Researcher: The target is a DUF5348 domain-containing protein from Paenibacillaceae, possibly just one domain of it. Our nanobody addresses a site of strands and loops that includes its C-terminal end.

Target sequence: MTKIHEIRFQADTKRWNVYDEEEMLYPLRCGDAILIQVGKHFLPSNLELDTDWFVKFGDSKFWLHRHTKYCVRPLF

Starting nanobody: QVQLQESGGGVVGPGGSLRLACAFSGRGVKIGVIAWFRQTPGEERDFVAAIRLSDGSTSYGDFVEGRFTITRDNAKNTVNLQMNFLKPEDTADYYCAAIFRPPGGASFFYWGQGTQVTVSS

Modelled complex:
């Protein structure tokens, strides 16, 4: 259920998709809770959209880079 | 509304065991996941373990390495974290979180107050 996956940005839909290796599983929605890897830790966050996509850790924001792949554990 | 109460923290020697409990309630709210996180000073909360309440499936942070077990007490609204073979690096504040997704809405984290685990020789 919450095994390690990867999110990748899809330019034509402007959404971040969850992948299991090379298999696209589903797109994330604005507000979705995810655990995102930072260093060796998986931090609780919400995926948000403003001028671009970011993850929110409490009051802190971390803008996602569209060409970077991020390791995540989806919670649902 | 959601209420969470952690218990079971304490001080143990290396190799010891502790059992944390998270009592939860969410009348009028369907909680989807109960999870444990831990935090050391100056750091962010880090994932420890999660259990999905609908089907009992579980997940663990890599550092757990089989030492911890998350379980749900079906007779009570309680999720337990059995922690065995504790190491000094397991020293942290442990937080229970309830995560739920309202229909058509964003997922929310609801946090407990935390319980301290200290592993020292």
């Amino acid at each position: 259920m919450t095994k390690i996956h990867e999110i990748r940005f899809q330019a034509d839909t402007k959404r971040w998709n969850v992948y299991d290796e090379e298999e696209m599983l589903y797109p994330l929605r604005c507000g979705d809770a995810i655990l995102i890897q930072v260093g060796k830790h998986f931090l609780p966050s919400n995926l948000e959209l403003d001028t671009d996509w970011f993850v929110k850790f409490g009051d802190s924001k971390f803008w996602l880079h569209r060409h970077t792949k991020y390791c995540v554990r989806p919670l649902f | 509304q959601v209420q969470l109460q952690e218990s079971g923290g304490g001080v143990v020697g290396p190799g010891g065991s502790l059992r944390l409990a998270c009592a939860f309630s969410g009348r009028g709210v369907k909680i989807g996941v109960i999870a444990w996180f831990r935090q050391t000073p100056g750091e962010e909360r880090d994932f420890v373990a999660a259990i999905r309440l609908s089907d009992g499936s579980t997940s663990y942070g890599d550092f757990v390495e089989g030492r911890f077990t998350i379980t749900r007490d079906n007779a009570k609204n309680t999720v337990n974290l059995q922690m065995n073979f504790l190491k000094p690096e397991d020293t942290a504040d442990y937080y229970c979180a309830a995560i739920f997704r309202p229909p058509g809405g964003a997922s929310f984290f609801y946090w407990g107050q935390g319980t301290q685990v200290t592993v020292s020789s």

Modeller: Every structure and binding effect here is computed, not measured. Numbering runs sequentially along each chain, without an antibody scheme. The nanobody's framework lies against target residues His41 to Pro44, while CDR3 reaches target Ala33, Asn46, Leu75 and Phe76.

Researcher: Each trial modifies the incumbent, the best design so far. What does S59N+R101Y do?

Modeller: It is computed to be strongly unfavorable, leaving no reliable pose. Binder Ser59 had hydrogen-bonded to target Thr2 and Arg73, and binder Arg101 lay against target Arg29 and Phe76. Removing the like charge near Arg29 sounds helpful, but either change could be responsible.

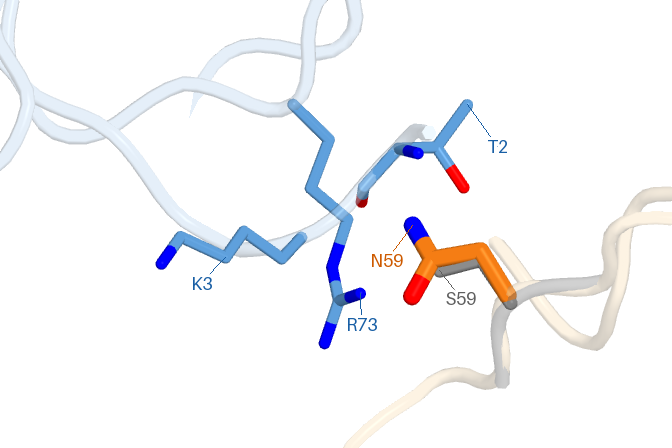
S59N overlaid on the earlier pose near target Thr2 and Arg73, with the old side chain gray, the new orange and target residues blue. Throughout, dashed lines are the polar contacts of just the one model drawn; some don't hold up in repeat predictions, and the text doesn't count them.

Researcher: And R101G+F109I, both in CDR3?

Modeller: That pair is computed to be very unfavorable, with no dependable placement. Binder Phe109 had covered target Ala33, Pro44, Asn46 and Leu75. Isoleucine may cover that patch poorly, and glycine removes the side chain at 101 altogether.

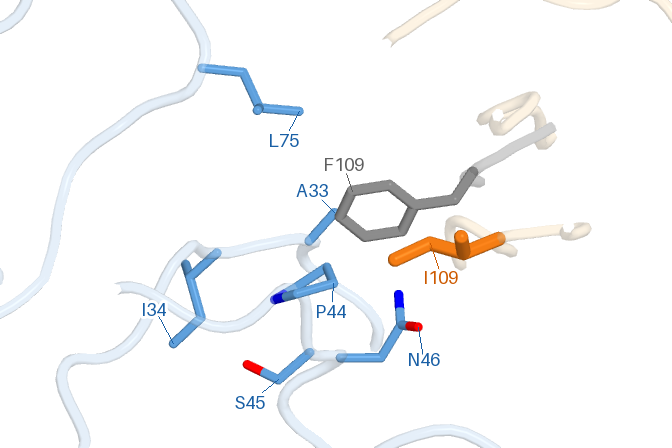
F109I beside target Ala33, Pro44, Asn46 and Leu75.

Researcher: What about I99P+F109R?

Modeller: The change is computed to be highly unfavorable, and the pose becomes uncertain. Binder Ile99 had rested against target Leu75 and Phe76. Proline may distort the base of CDR3, while arginine brings charge to a largely nonpolar patch.

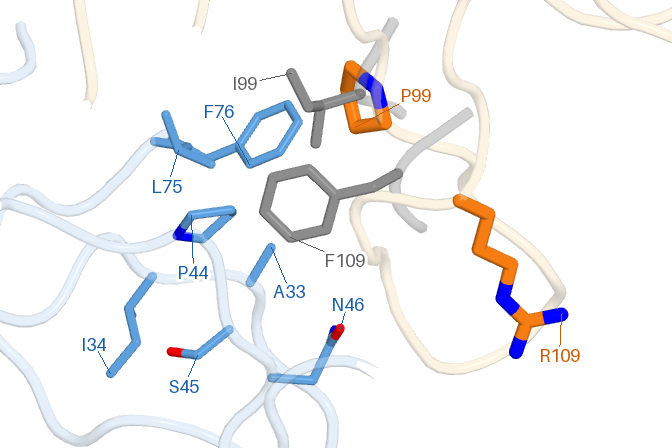
I99P+F109R overlaid on the earlier pose near target Ala33, Pro44 and Leu75.

Researcher: How does I99R+F109Y fare?

Modeller: It is computed to be strongly unfavorable, without a trustworthy pose. Tyrosine keeps the ring, so I suspect binder Arg99, a charge where isoleucine met target Leu75 and Phe76.

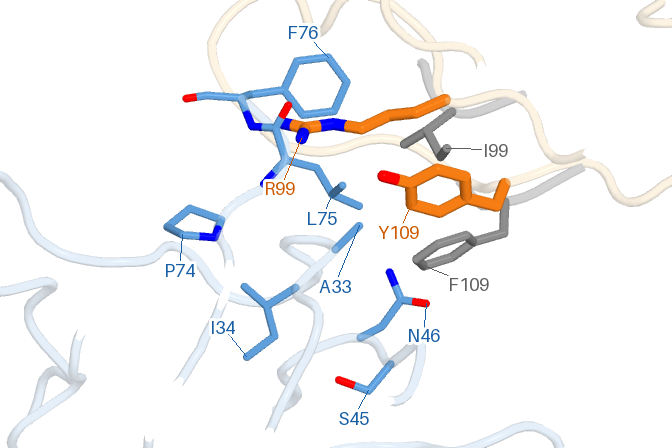
I99R+F109Y overlaid on the earlier pose near target Ala33, Leu75 and Phe76.

Researcher: And A106S+F109Y?

Modeller: This is computed to be favorable and becomes the incumbent. Binder Tyr109 keeps the ring contacts and adds hydrogen bonds to the backbone of target Ile34 and Ser45, while binder Ser106 touches target Gly31 as alanine did. The hydroxyl on the ring plausibly helps, though the changes come together. The result also supports blaming Arg99 in the previous trial.

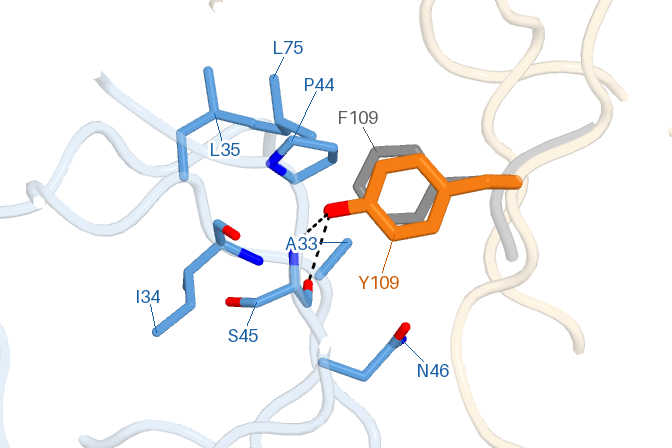
F109Y among target Ala33, Ile34, Pro44 and Ser45.

Researcher: From there, S59N+Y109L?

Modeller: The effect is computed to be very unfavorable, and no clear pose emerges. Binder Ser59 only grazes target Arg73 in the incumbent. The likelier cost is Leu109, which lacks both the ring and the hydroxyl.

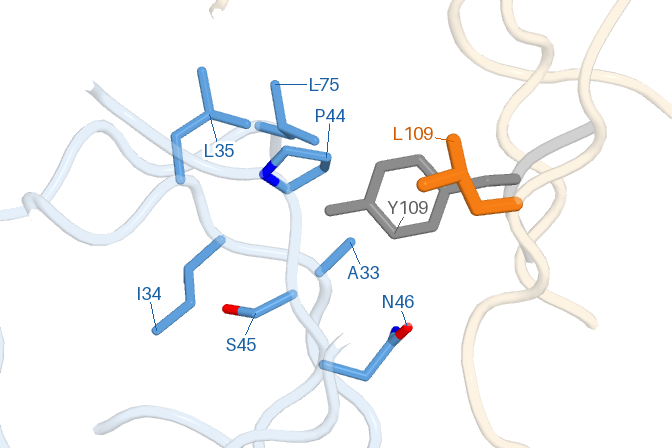
Y109L near target Ile34, Pro44 and Ser45.

Researcher: What of G32R+D55N+F108I+Y109F?

Modeller: Together they are computed to be neutral, so the incumbent stays. Binder Phe109 loses tyrosine's hydrogen bonds, but binder Arg32 leans on target Phe76, and binder Arg101 and Ser106 gain hydrogen bonds to the target's Cys30 backbone and Glu48, respectively. Gains may offset losses. Binder positions 55 and 108 make no lasting contact.

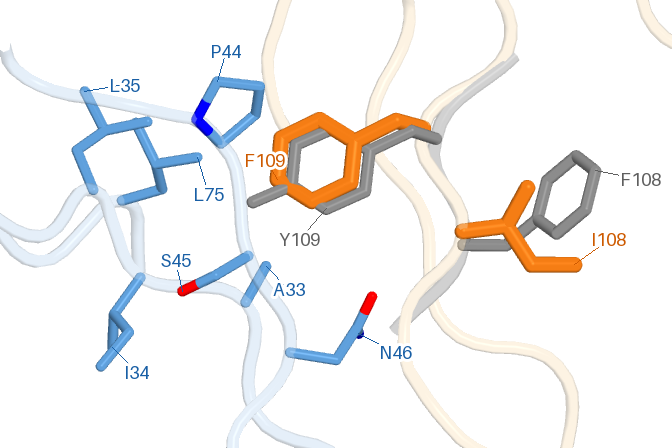
Y109F+F108I with target Ala33, Pro44, Ser45 and Leu75.

Researcher: And V33L+I99L?

Modeller: That is computed to be unfavorable. Both binder leucines keep their predecessors' partners, target Phe76 for 33 and Leu75 and Phe76 for 99. Elsewhere, binder Phe47 loses its packing with target Phe42, and binder Ser59 meets target Met1. The altered shapes may shift the fit.

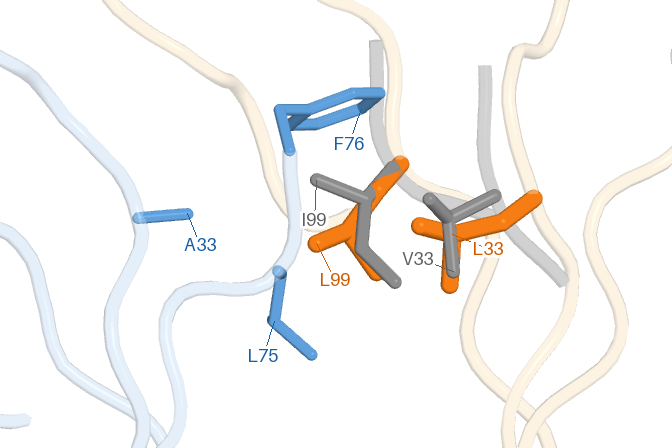
V33L+I99L beside target Leu75 and Phe76.

Researcher: How about A50L+F100N+S107T+Y109E?

Modeller: The set is computed to be highly unfavorable, with the placement unresolved. Binder Ala50 and Phe100 had little or no contact, whereas Ser107 lay along target Gly31, Ala33 and Asn46. Replacing the ring at 109 with a carboxylate is my main suspect, but nothing isolates it.

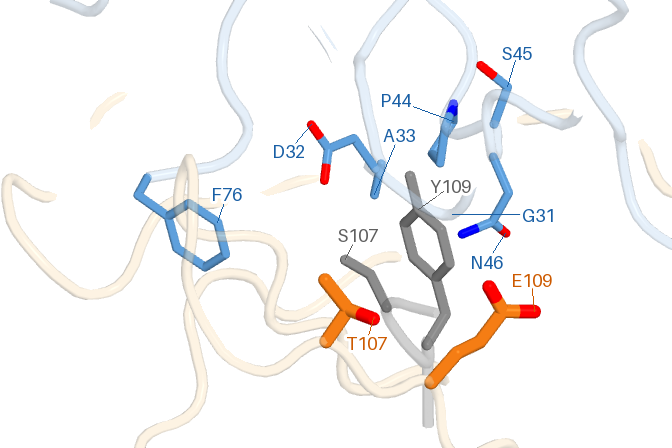
Y109E+S107T near target Gly31, Ala33, Pro44 and Asn46.

Researcher: What happens with R52T+R101L?

Modeller: They are computed to be strongly unfavorable and give no credible pose. Binder Arg52 only brushed target Leu75 and Phe76. Binder Arg101, however, forms a salt bridge with target Asp32 in the incumbent, which leucine cannot replace.

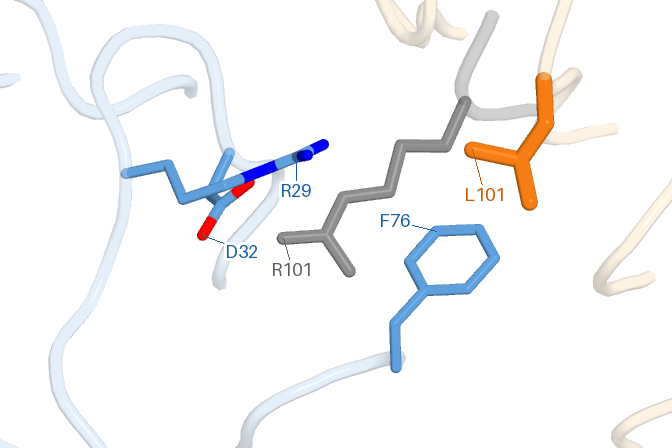
R101L overlaid on the earlier pose near target Arg29, Asp32 and Phe76.

Researcher: And G32R+R101S?

Modeller: This too is computed to be very unfavorable, with an uncertain pose. Binder Arg32 was tolerated in an earlier combination, which points toward Ser101, uncharged and probably too short to reach target Asp32.

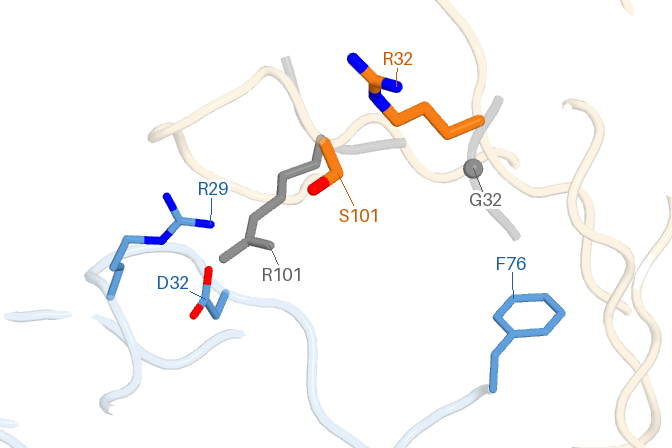
G32R+R101S near target Arg29, Asp32 and Phe76.

Researcher: What about R52G+F100L+R101K+Y109R?

Modeller: The combination is computed to be highly unfavorable, again lacking a reliable pose. Lysine preserves the charge at binder 101, but the ring over target Ala33 and Pro44 is gone, so we cannot judge lysine itself.

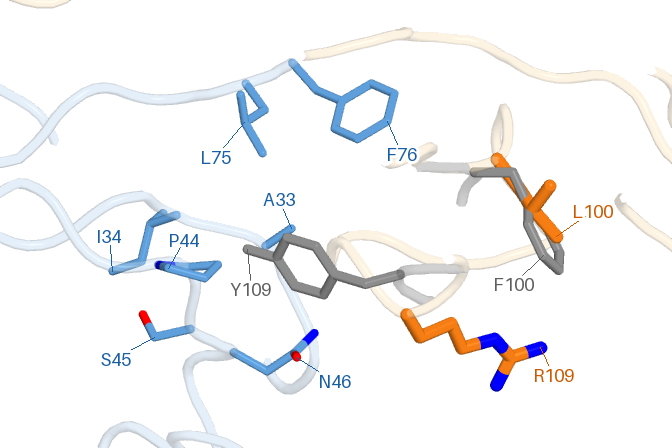
Y109R+F100L overlaid on the earlier pose near target Ala33, Pro44 and Phe76.

Researcher: And F100P+Y109L?

Modeller: That is computed to be strongly unfavorable, with no settled placement. Binder Phe100 hardly reached target Phe76, though proline could reshape the loop. Leucine again forfeits the ring and hydrogen bonds at 109.

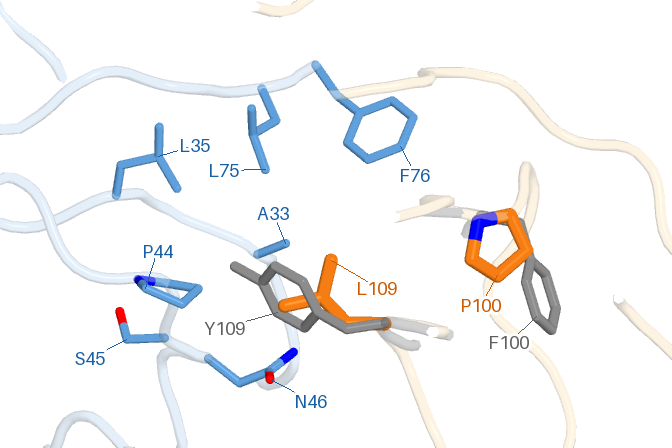
F100P+Y109L overlaid on the earlier pose near target Pro44, Ser45 and Phe76.

Researcher: How does G32R+S107E do?

Modeller: The pair is computed to be favorable and is carried forward. Binder Arg32, in CDR1, hydrogen-bonds to the backbone of target Leu75, where glycine had only skimmed Phe76. Binder Glu107 keeps serine's backbone bonds to target Gly31 and Asn46 and adds a hydrogen bond to the Ala33 backbone, despite the like charge of target Asp32 nearby. CDR2 also closes on target Phe76, which binder Ile99 releases. Both longer side chains seem to profit from reaching backbone groups.

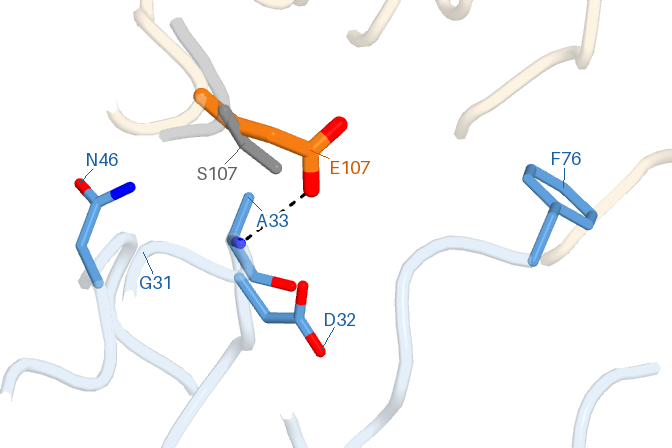
S107E beside target Gly31, Asp32, Ala33 and Asn46.

Researcher: What does E107S+Y109F do to that incumbent?

Modeller: It is computed to be very unfavorable. The side-chain hydrogen bonds to the target's Ala33 and Ser45 backbone disappear, as does binder Arg32's bond to target Leu75. The ring contacts survive, suggesting that packing alone does not replace these polar links.

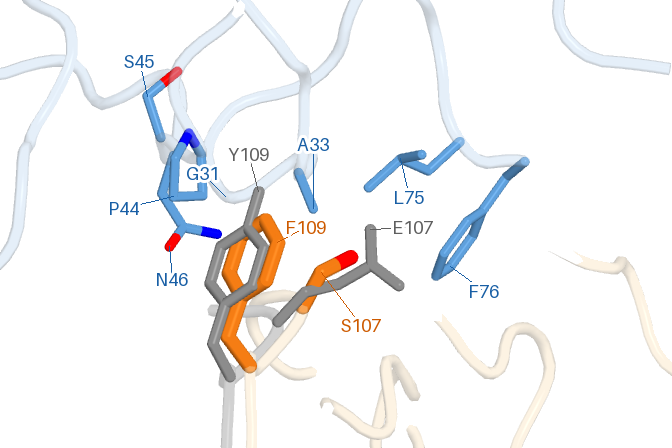
E107S+Y109F with target Ala33, Pro44 and Ser45.

Researcher: And R52N+S57K, in CDR2?

Modeller: These are computed to be about neutral and are not kept. Both binder positions touch target Phe76 before and after, so that contact appears to tolerate different side chains.

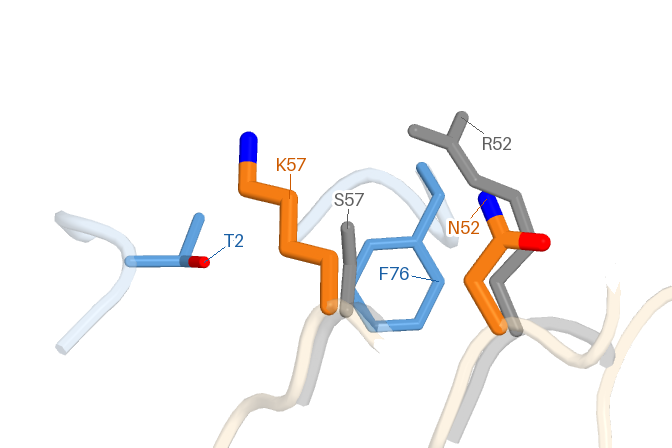
R52N+S57K near target Thr2 and Phe76.

Researcher: What about I51G+R52K+I99V+S106D?

Modeller: Overall, that is computed to make little difference, and the incumbent stands. Binder Lys52 still meets target Phe76, and position 51 remains marginal. Binder Val99 loosens the contact with target Leu75, and binder Asp106 trades a hydrogen bond to target Glu48 for a like-charge encounter. The contacts don't explain why this costs so little.

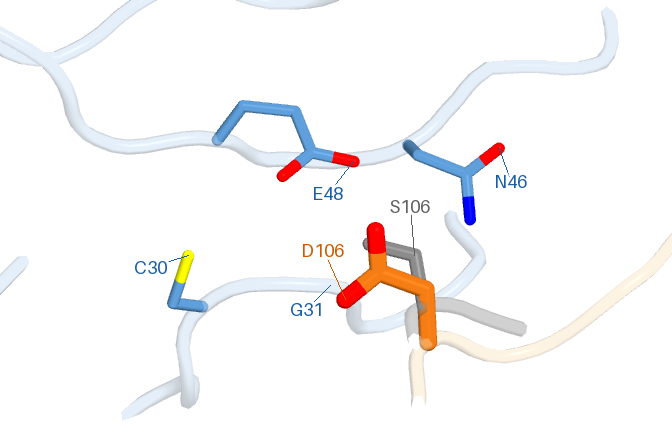
S106D near target Gly31 and Glu48.

Researcher: And R52N+D55N+S57K+F108I?

Modeller: The change is computed to be favorable and takes over as incumbent. Binder Asn52 now hydrogen-bonds to the backbone of target Leu75 and Phe76, while binder Lys57 rests against Phe76 and Arg101 bonds to the target's Cys30 backbone. Since R52N+S57K alone was neutral, adding D55N+F108I makes the difference here. The effect is presumably indirect, because binder Asn55 just grazes target Phe76 and Ile108 has no steady contact.

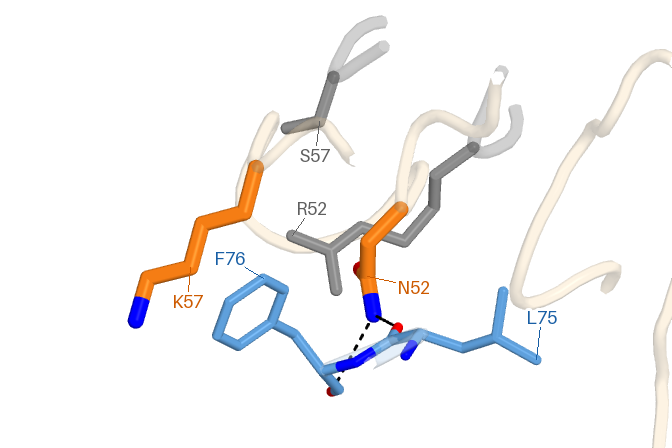
R52N+S57K beside target Leu75 and Phe76.

Researcher: Which design is best overall?

Modeller: That last one, carrying G32R+R52N+D55N+S57K+A106S+S107E+F108I+F109Y. Its modelled interface is confident, and it is predicted to bind far better than the start.

Final nanobody: QVQLQESGGGVVGPGGSLRLACAFSGRGVKIRVIAWFRQTPGEERDFVAAINLSNGKTSYGDFVEGRFTITRDNAKNTVNLQMNFLKPEDTADYYCAAIFRPPGGSEIYYWGQGTQVTVSS

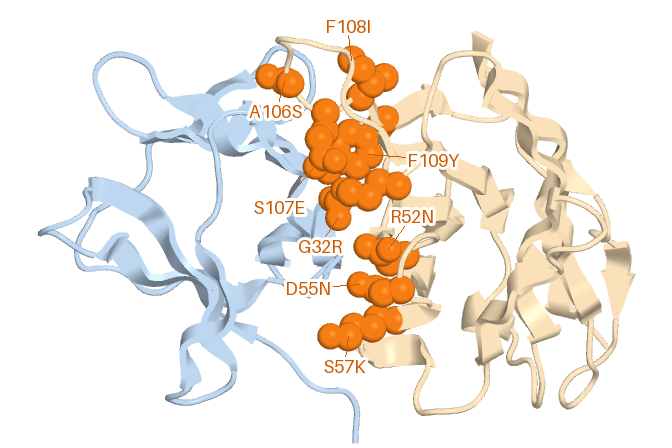
The final complex, with the target pale blue, the binder pale orange and side chains that differ from the start as orange spheres.

Researcher: What does this target want from a binder?

Modeller: The predictions favor nonpolar packing combined with hydrogen bonds to the target's backbone. Binder 109 suits an aromatic ring over target Ala33 and Pro44, preferably tyrosine, which also bonds to Ile34 and Ser45. They favor arginine at binder 101 for target Asp32, glutamate at 107 for Ala33 and serine at 106 for Glu48, although aspartate at 106 was tolerated. Around target Leu75 and Phe76, they favor polar Arg32 and Asn52 on the binder, with branched, nonpolar Val33 and Ile99.

The binder's framework contacts were never varied: Phe37, Phe47 and Trp111 cover target Leu35, Phe42 and Pro44, Asp46 bonds to target His41, and Asp62 pairs with target Arg73.

The predictions argue against nonaromatic residues at binder 109, replacing Arg101, arginine or proline at 99, and paired leucines at 33 and 99. Every trial combined changes, so these preferences for single positions remain inferences.